Client: The target is a secreted protein from Alphaproteobacteria, possibly just one domain of it: MQNLNNVAAERLQKVVPAAEAQIDGALIAVSSLMAEVVTARRDTAGVPAAKGHATIRRIAEAQLALVGVSGDILRVHGDLADIGRETSGLDLHECPAVAEAGPAKIALVS

The starting minibinder is: SHAANIRENAQYLIAQIDANAGNPAVRRLKRPAERVLRRIEARGDDDDDLEENFELQAEVAKLLIEVDKALN

Consultant: Every structure and binding outcome here comes from a computed prediction, not a measurement.

Client: For the first round, I'd welcome your opinion on whether the binder mutation F54Y pushes affinity up or down.

Consultant: Down, in the prediction. F54, on the binder's third helix, rests against the target's D24, L27 and I28. Tyrosine adds a hydrogen bond to D24 but loses I28, and the binder's Q57 loses its hydrogen bond and packing with the target's Q63. The new bond apparently doesn't repay those losses, so F54 stays.

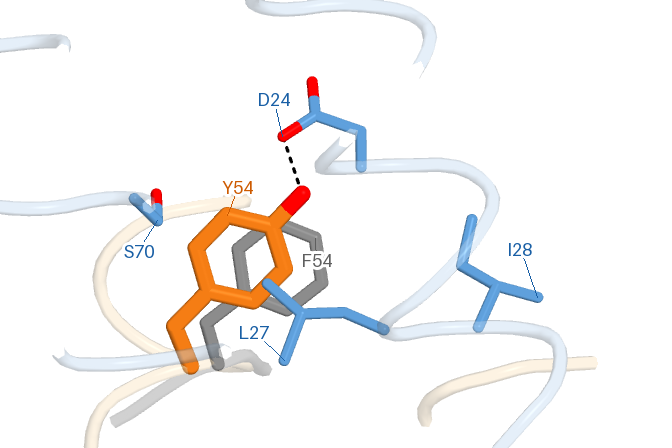
F54Y is shown near the target's D24, L27 and I28, with the old side chain gray, the new one orange and target residues blue. In every panel, a dashed line is a polar contact in that particular model; a bond that most other predictions lack is treated as absent in the text.

Client: Does N9Q strengthen how the binder holds onto the target?

Consultant: Yes, it strengthens predicted binding. N9, on the binder's first helix, touches the target's M34 and A35 and hydrogen-bonds to the A35 backbone. Glutamine keeps M34 and bonds instead to Q63 and to both the side chain and backbone of S31. Its extra carbon probably lets the same amide group reach better partners. The N9Q variant becomes the best design so far.

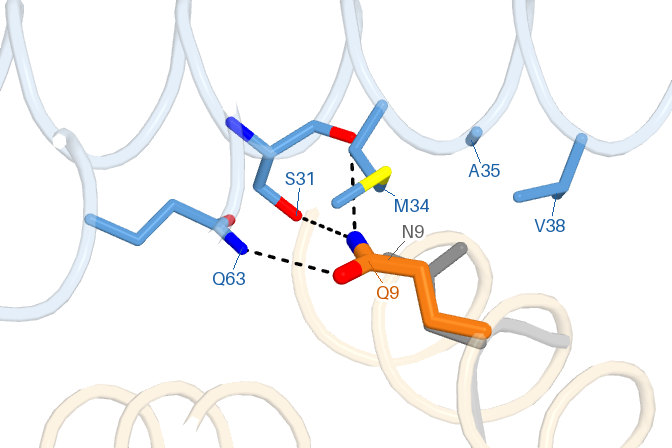
N9Q is shown with the target's S31, M34, A35 and Q63.

Client: Do E51Q and I65R together improve binding to the target?

Consultant: No, they make predicted binding far worse, and the binder can't be placed reliably. Beforehand, its E51 only grazes the target's P103, while I65 nestles among the target's R57, A60, E61 and L64. Replacing that hydrophobic side chain with a positive charge beside R57 is the likelier cause, but neither mutation is tried alone.

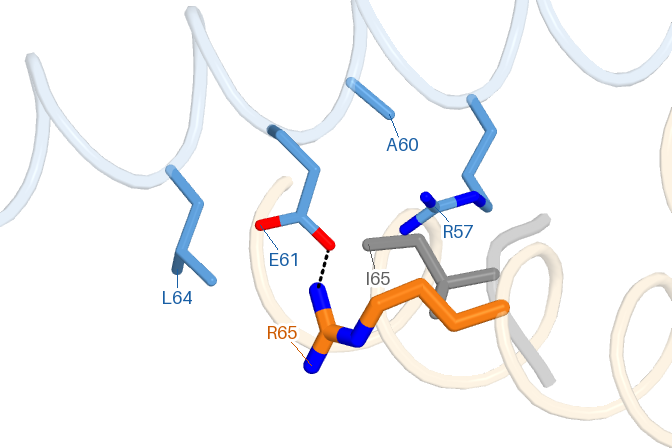
I65R is shown with the target's R57, A60, E61 and L64.

Client: Would you expect L64F in the binder to push affinity up or down?

Consultant: Up, by the prediction. In the best design so far, this third-helix leucine touches the target's I56, having lost M34 when N9Q came in. Phenylalanine reaches both, so the larger ring plausibly covers this hydrophobic patch better. The binder's K69 also ceases to touch the target's R57, which may ease repulsion between their positive charges. L64F is carried forward with N9Q.

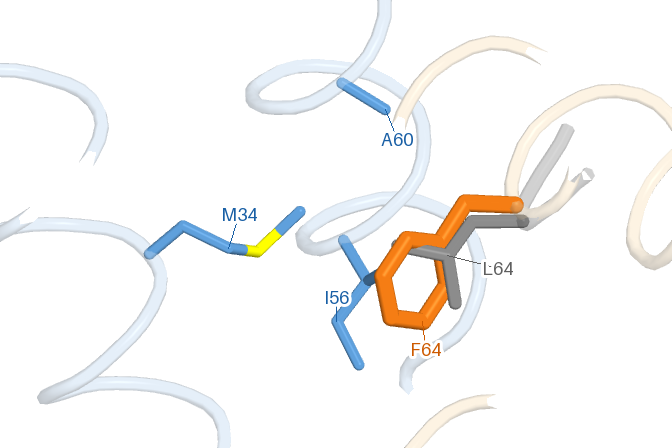
The binder's L64F is shown with the target's M34, I56 and A60.

Client: Does A61S strengthen the binder's hold?

Consultant: No, predicted binding stays roughly where it was. A61, on the binder's third helix, sits against the target's A60. Serine keeps that contact, touches the target's L64 and hydrogen-bonds to its Q63. Meanwhile, the binder's Q57 trades a bond to the target's L27 backbone for one to S31. A small polar group seems to fit, though its bond may only offset the cost of shedding water. Alanine stays.

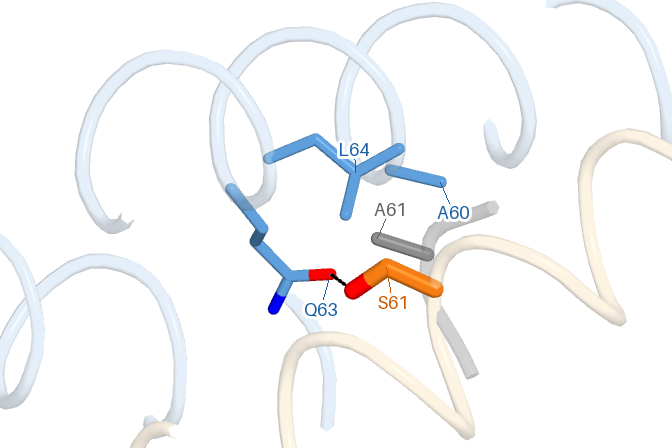
A61S is shown with the target's A60, Q63 and L64.

Client: Does Q57S with A58M improve binding?

Consultant: No, the pair makes modelled binding much worse. The binder's Q57 hydrogen-bonds to the target's L27 backbone and to Q63, against which it also lies. The shorter serine keeps only the Q63 bond. Next door, methionine retains alanine's contact with the target's V67 and adds the target's L64. Lost reach at 57 or added bulk at 58 could be responsible, and this round can't separate them.

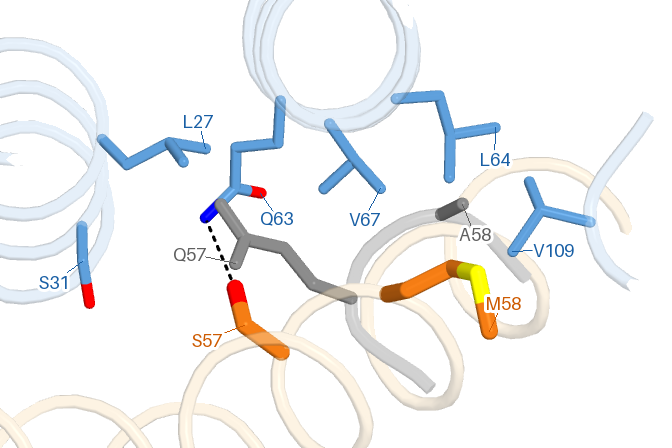
Q57S and A58M are shown with the target's L27, Q63, L64 and V67.

Client: What's your opinion on Q9L: affinity up or down?

Consultant: Down, according to the prediction. Leucine lies against the target's M34, A35 and V38, but cannot make glutamine's hydrogen bonds to S31 and Q63. The binder's Y12 also loses contact with the target's R41. Extra hydrophobic contact seems a poor substitute for those bonds, and Q9 stays.

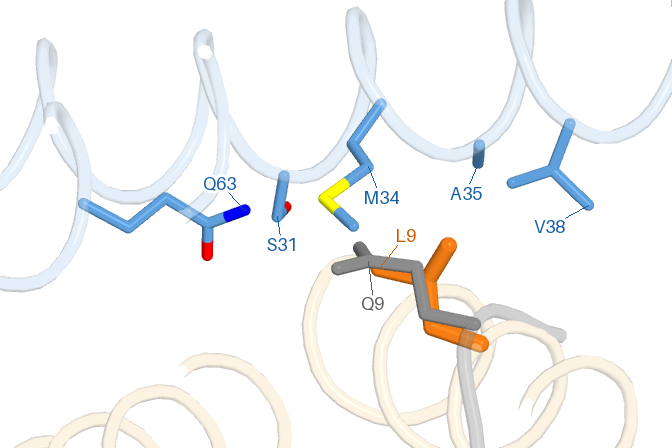
Q9L is shown with the target's S31, M34, A35, V38 and Q63.

Client: Does V67N in the binder strengthen its grip on the target?

Consultant: No, computed binding is about the same. Neither valine nor asparagine makes lasting contact with the target from this third-helix position, which probably explains why the switch to a polar side chain matters so little. The mutation isn't kept.

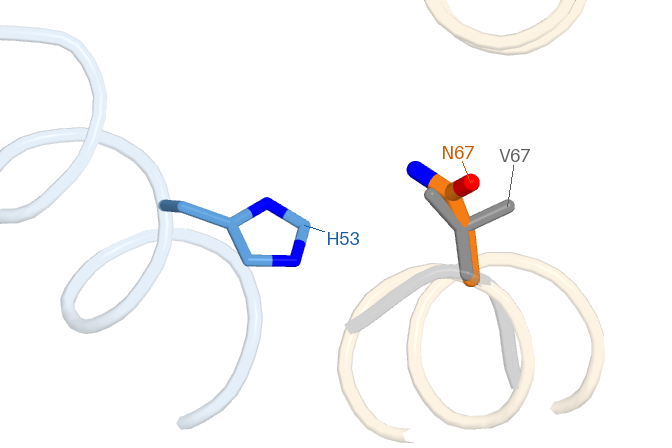
The binder's V67N is shown with the target's H53, with the old binder laid onto the new pose.

Client: Does A61L improve binding?

Consultant: No, it makes predicted binding far worse. No dependable bound arrangement emerges, so there are no new contacts to read. Since alanine sits directly against the target's A60 and serine is tolerated, I infer that the space takes only a small side chain, and that leucine would hold the helices apart.

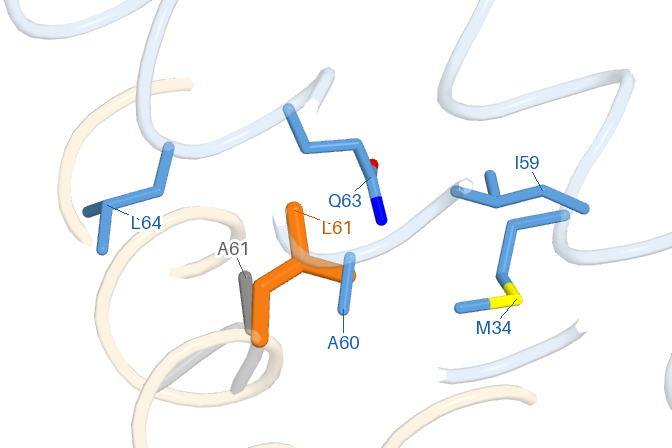
A61L is shown with the target's M34, I59, A60, Q63 and L64, with the variant laid onto the earlier design's pose.

Client: Do E8A and A19R together push affinity up or down?

Consultant: Neither direction, it seems from the prediction. Both are on the binder's first helix. E8 only brushes the target's A35, V38 and T39, and alanine brushes just V38. Position 19 has no persistent contact as either alanine or arginine. Some packing appears elsewhere, including the binder's I65 against the target's R57, but brings no clear benefit. Neither mutation is retained.

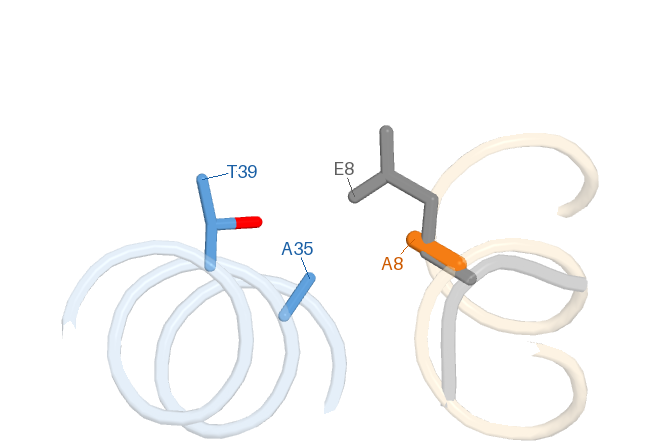
E8A is shown with the target's A35 and T39.

Client: Does I6G strengthen how the binder holds on?

Consultant: No, predicted binding gets much weaker. The binder's I6 hardly reaches the target's S31 and glycine makes no stable contact, so direct contact explains little. However, the binder's Q57, on another helix, loses its hydrogen bonds to the target's L27 backbone and Q63. Glycine has no side chain to pack and tends to destabilize helices, so it may loosen the structure that positions the interface.

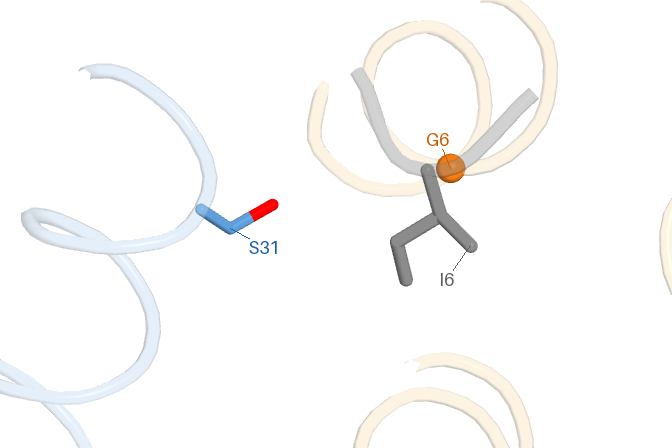
I6G is shown with the target's S31.

Client: Do H2I and E8T together improve binding?

Consultant: Yes, they're predicted to. Near the start of the binder's first helix, H2 touches the target's I28, while isoleucine touches both I28 and S31. Threonine at 8 skims the target's A35, V38 and T39, as glutamate does. Elsewhere, the binder's Q9, L50 and F54 gain contact with the target's A35, D24 and I28 respectively, though its Q57 loses the bond to the L27 backbone. A hydrophobic partner for I28 makes chemical sense, but neither mutation can be credited alone. Both join N9Q and L64F in the best design so far.

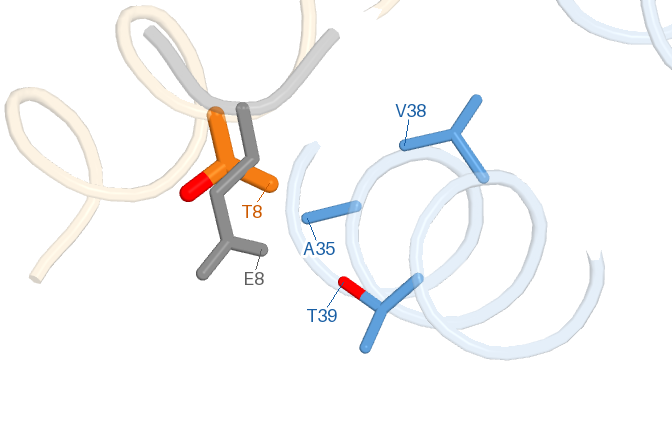
E8T is shown with the target's A35, V38 and T39.

Client: I'd welcome your view on whether T8F moves affinity up or down.

Consultant: Sharply down, in the prediction. Where threonine makes only glancing contact, phenylalanine presses against the target's A35, V38, T39 and R42. Yet the binder's Q9 loses the target's A35, and its F54 loses I28. The ring may nudge the binder out of its better fit, which would make the extra local contact costly.

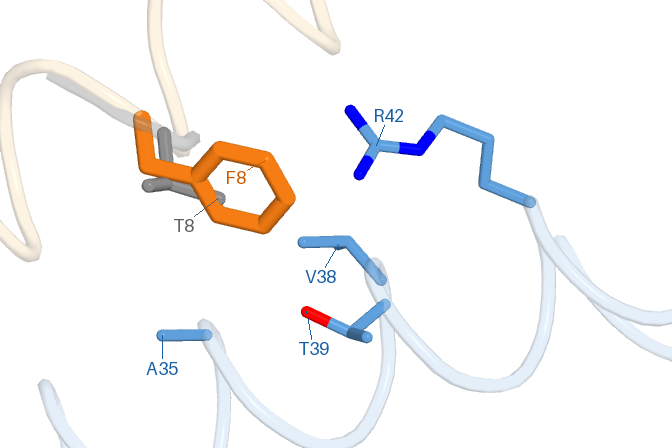
T8F is shown with the target's A35, V38, T39 and R42.

Client: Does K62F strengthen the hold on the target?

Consultant: No, modelled binding stays roughly level. K62, on the binder's third helix, lies against the target's L64, which phenylalanine scarcely meets despite being more hydrophobic. The binder's A61 gains contact with the target's Q63, while its L71 loses the target's H53. These shifts may cancel out, and lysine stays.

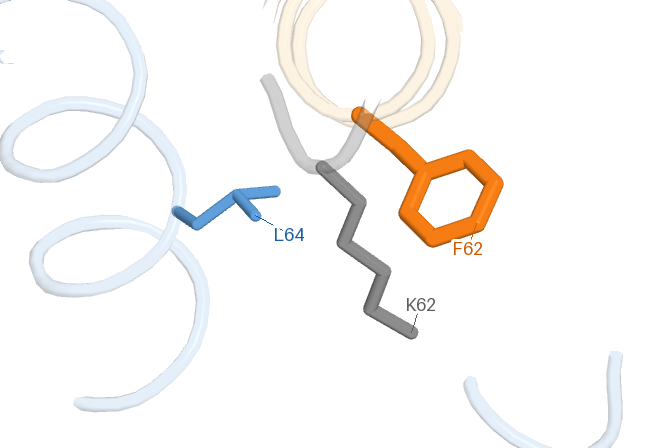
K62F is shown with the target's L64.

Client: Does N5D improve binding?

Consultant: No, it's predicted to be roughly neutral. N5, on the binder's first helix, hydrogen-bonds to the target's S32 and touches A35. The similarly sized aspartate touches both without that bond, and the binder's T8 settles against A35. The S32 bond therefore looks dispensable, but the mutation offers no advantage and isn't kept.

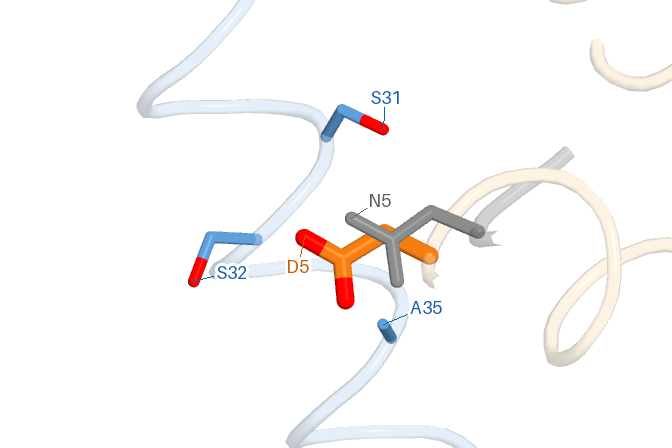
N5D is shown with the target's S31, S32 and A35.

Client: With H2I and E8T now in place, does Q9L push affinity up or down?

Consultant: Down, and this time the predicted drop is large. Leucine again gives up the hydrogen bonds to the target's S31 and Q63 while touching M34, A35 and V38. The binder also loses I2's contact with the target's I28, L50's with D24 and Q57's bond to S31. This suggests that the binder's Q9 helps seat both contacting helices.

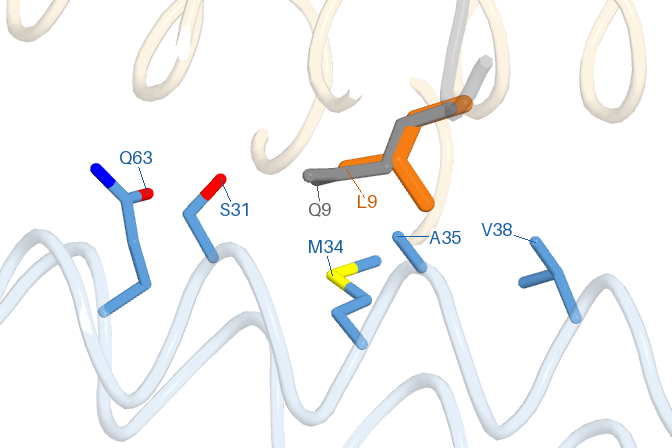
Q9L is shown among the target's S31, M34, A35, V38 and Q63.

Client: Which design is best overall?

Consultant: The one carrying H2I, E8T, N9Q and L64F. Its predicted binding is far better than the starting design's, and its interface is modelled with confidence. Its sequence is: SIAANIRTQAQYLIAQIDANAGNPAVRRLKRPAERVLRRIEARGDDDDDLEENFELQAEVAKLFIEVDKALN

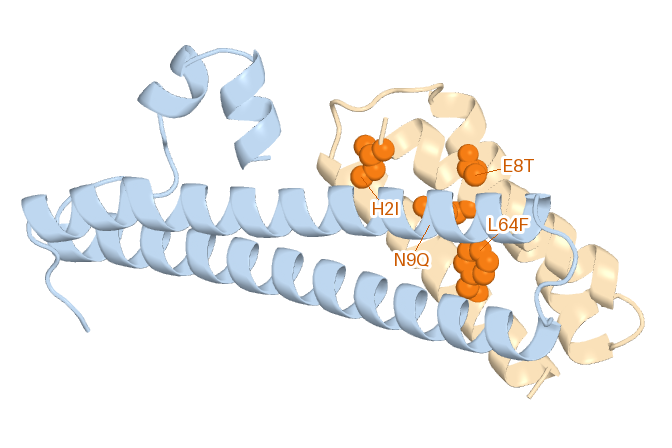
The whole final complex is shown with the target pale blue, the binder pale orange and the side chains that differ from the start as orange spheres.

Client: So what does this target want from a binder?

Consultant: The predictions favor two binder helices lying across the target's helices, with hydrophobic contacts around a polar center. At that center, glutamines at binder positions 9 and 57 hydrogen-bond to the target's S31 and Q63. The evidence is clearest at 9, where glutamine beats both asparagine and leucine.

Around them, the predictions favor phenylalanine at binder position 54, against the target's L27 and I28, and at 64, against its M34 and I56. Isoleucine appears to suit binder positions 2 and 65, though both are changed only in paired mutations. Position 61 should stay small, as alanine or serine. The binder's Y12 also hydrogen-bonds to the target's R41, and its D68 forms a salt bridge with the target's R57, but no round tests either.

In the binder, the predictions argue against leucine at 9 or 61, tyrosine at 54, a bulky ring at 8 and glycine at 6, even though position 6 hardly meets the target. They also disfavor the pairs E51Q with I65R and Q57S with A58M.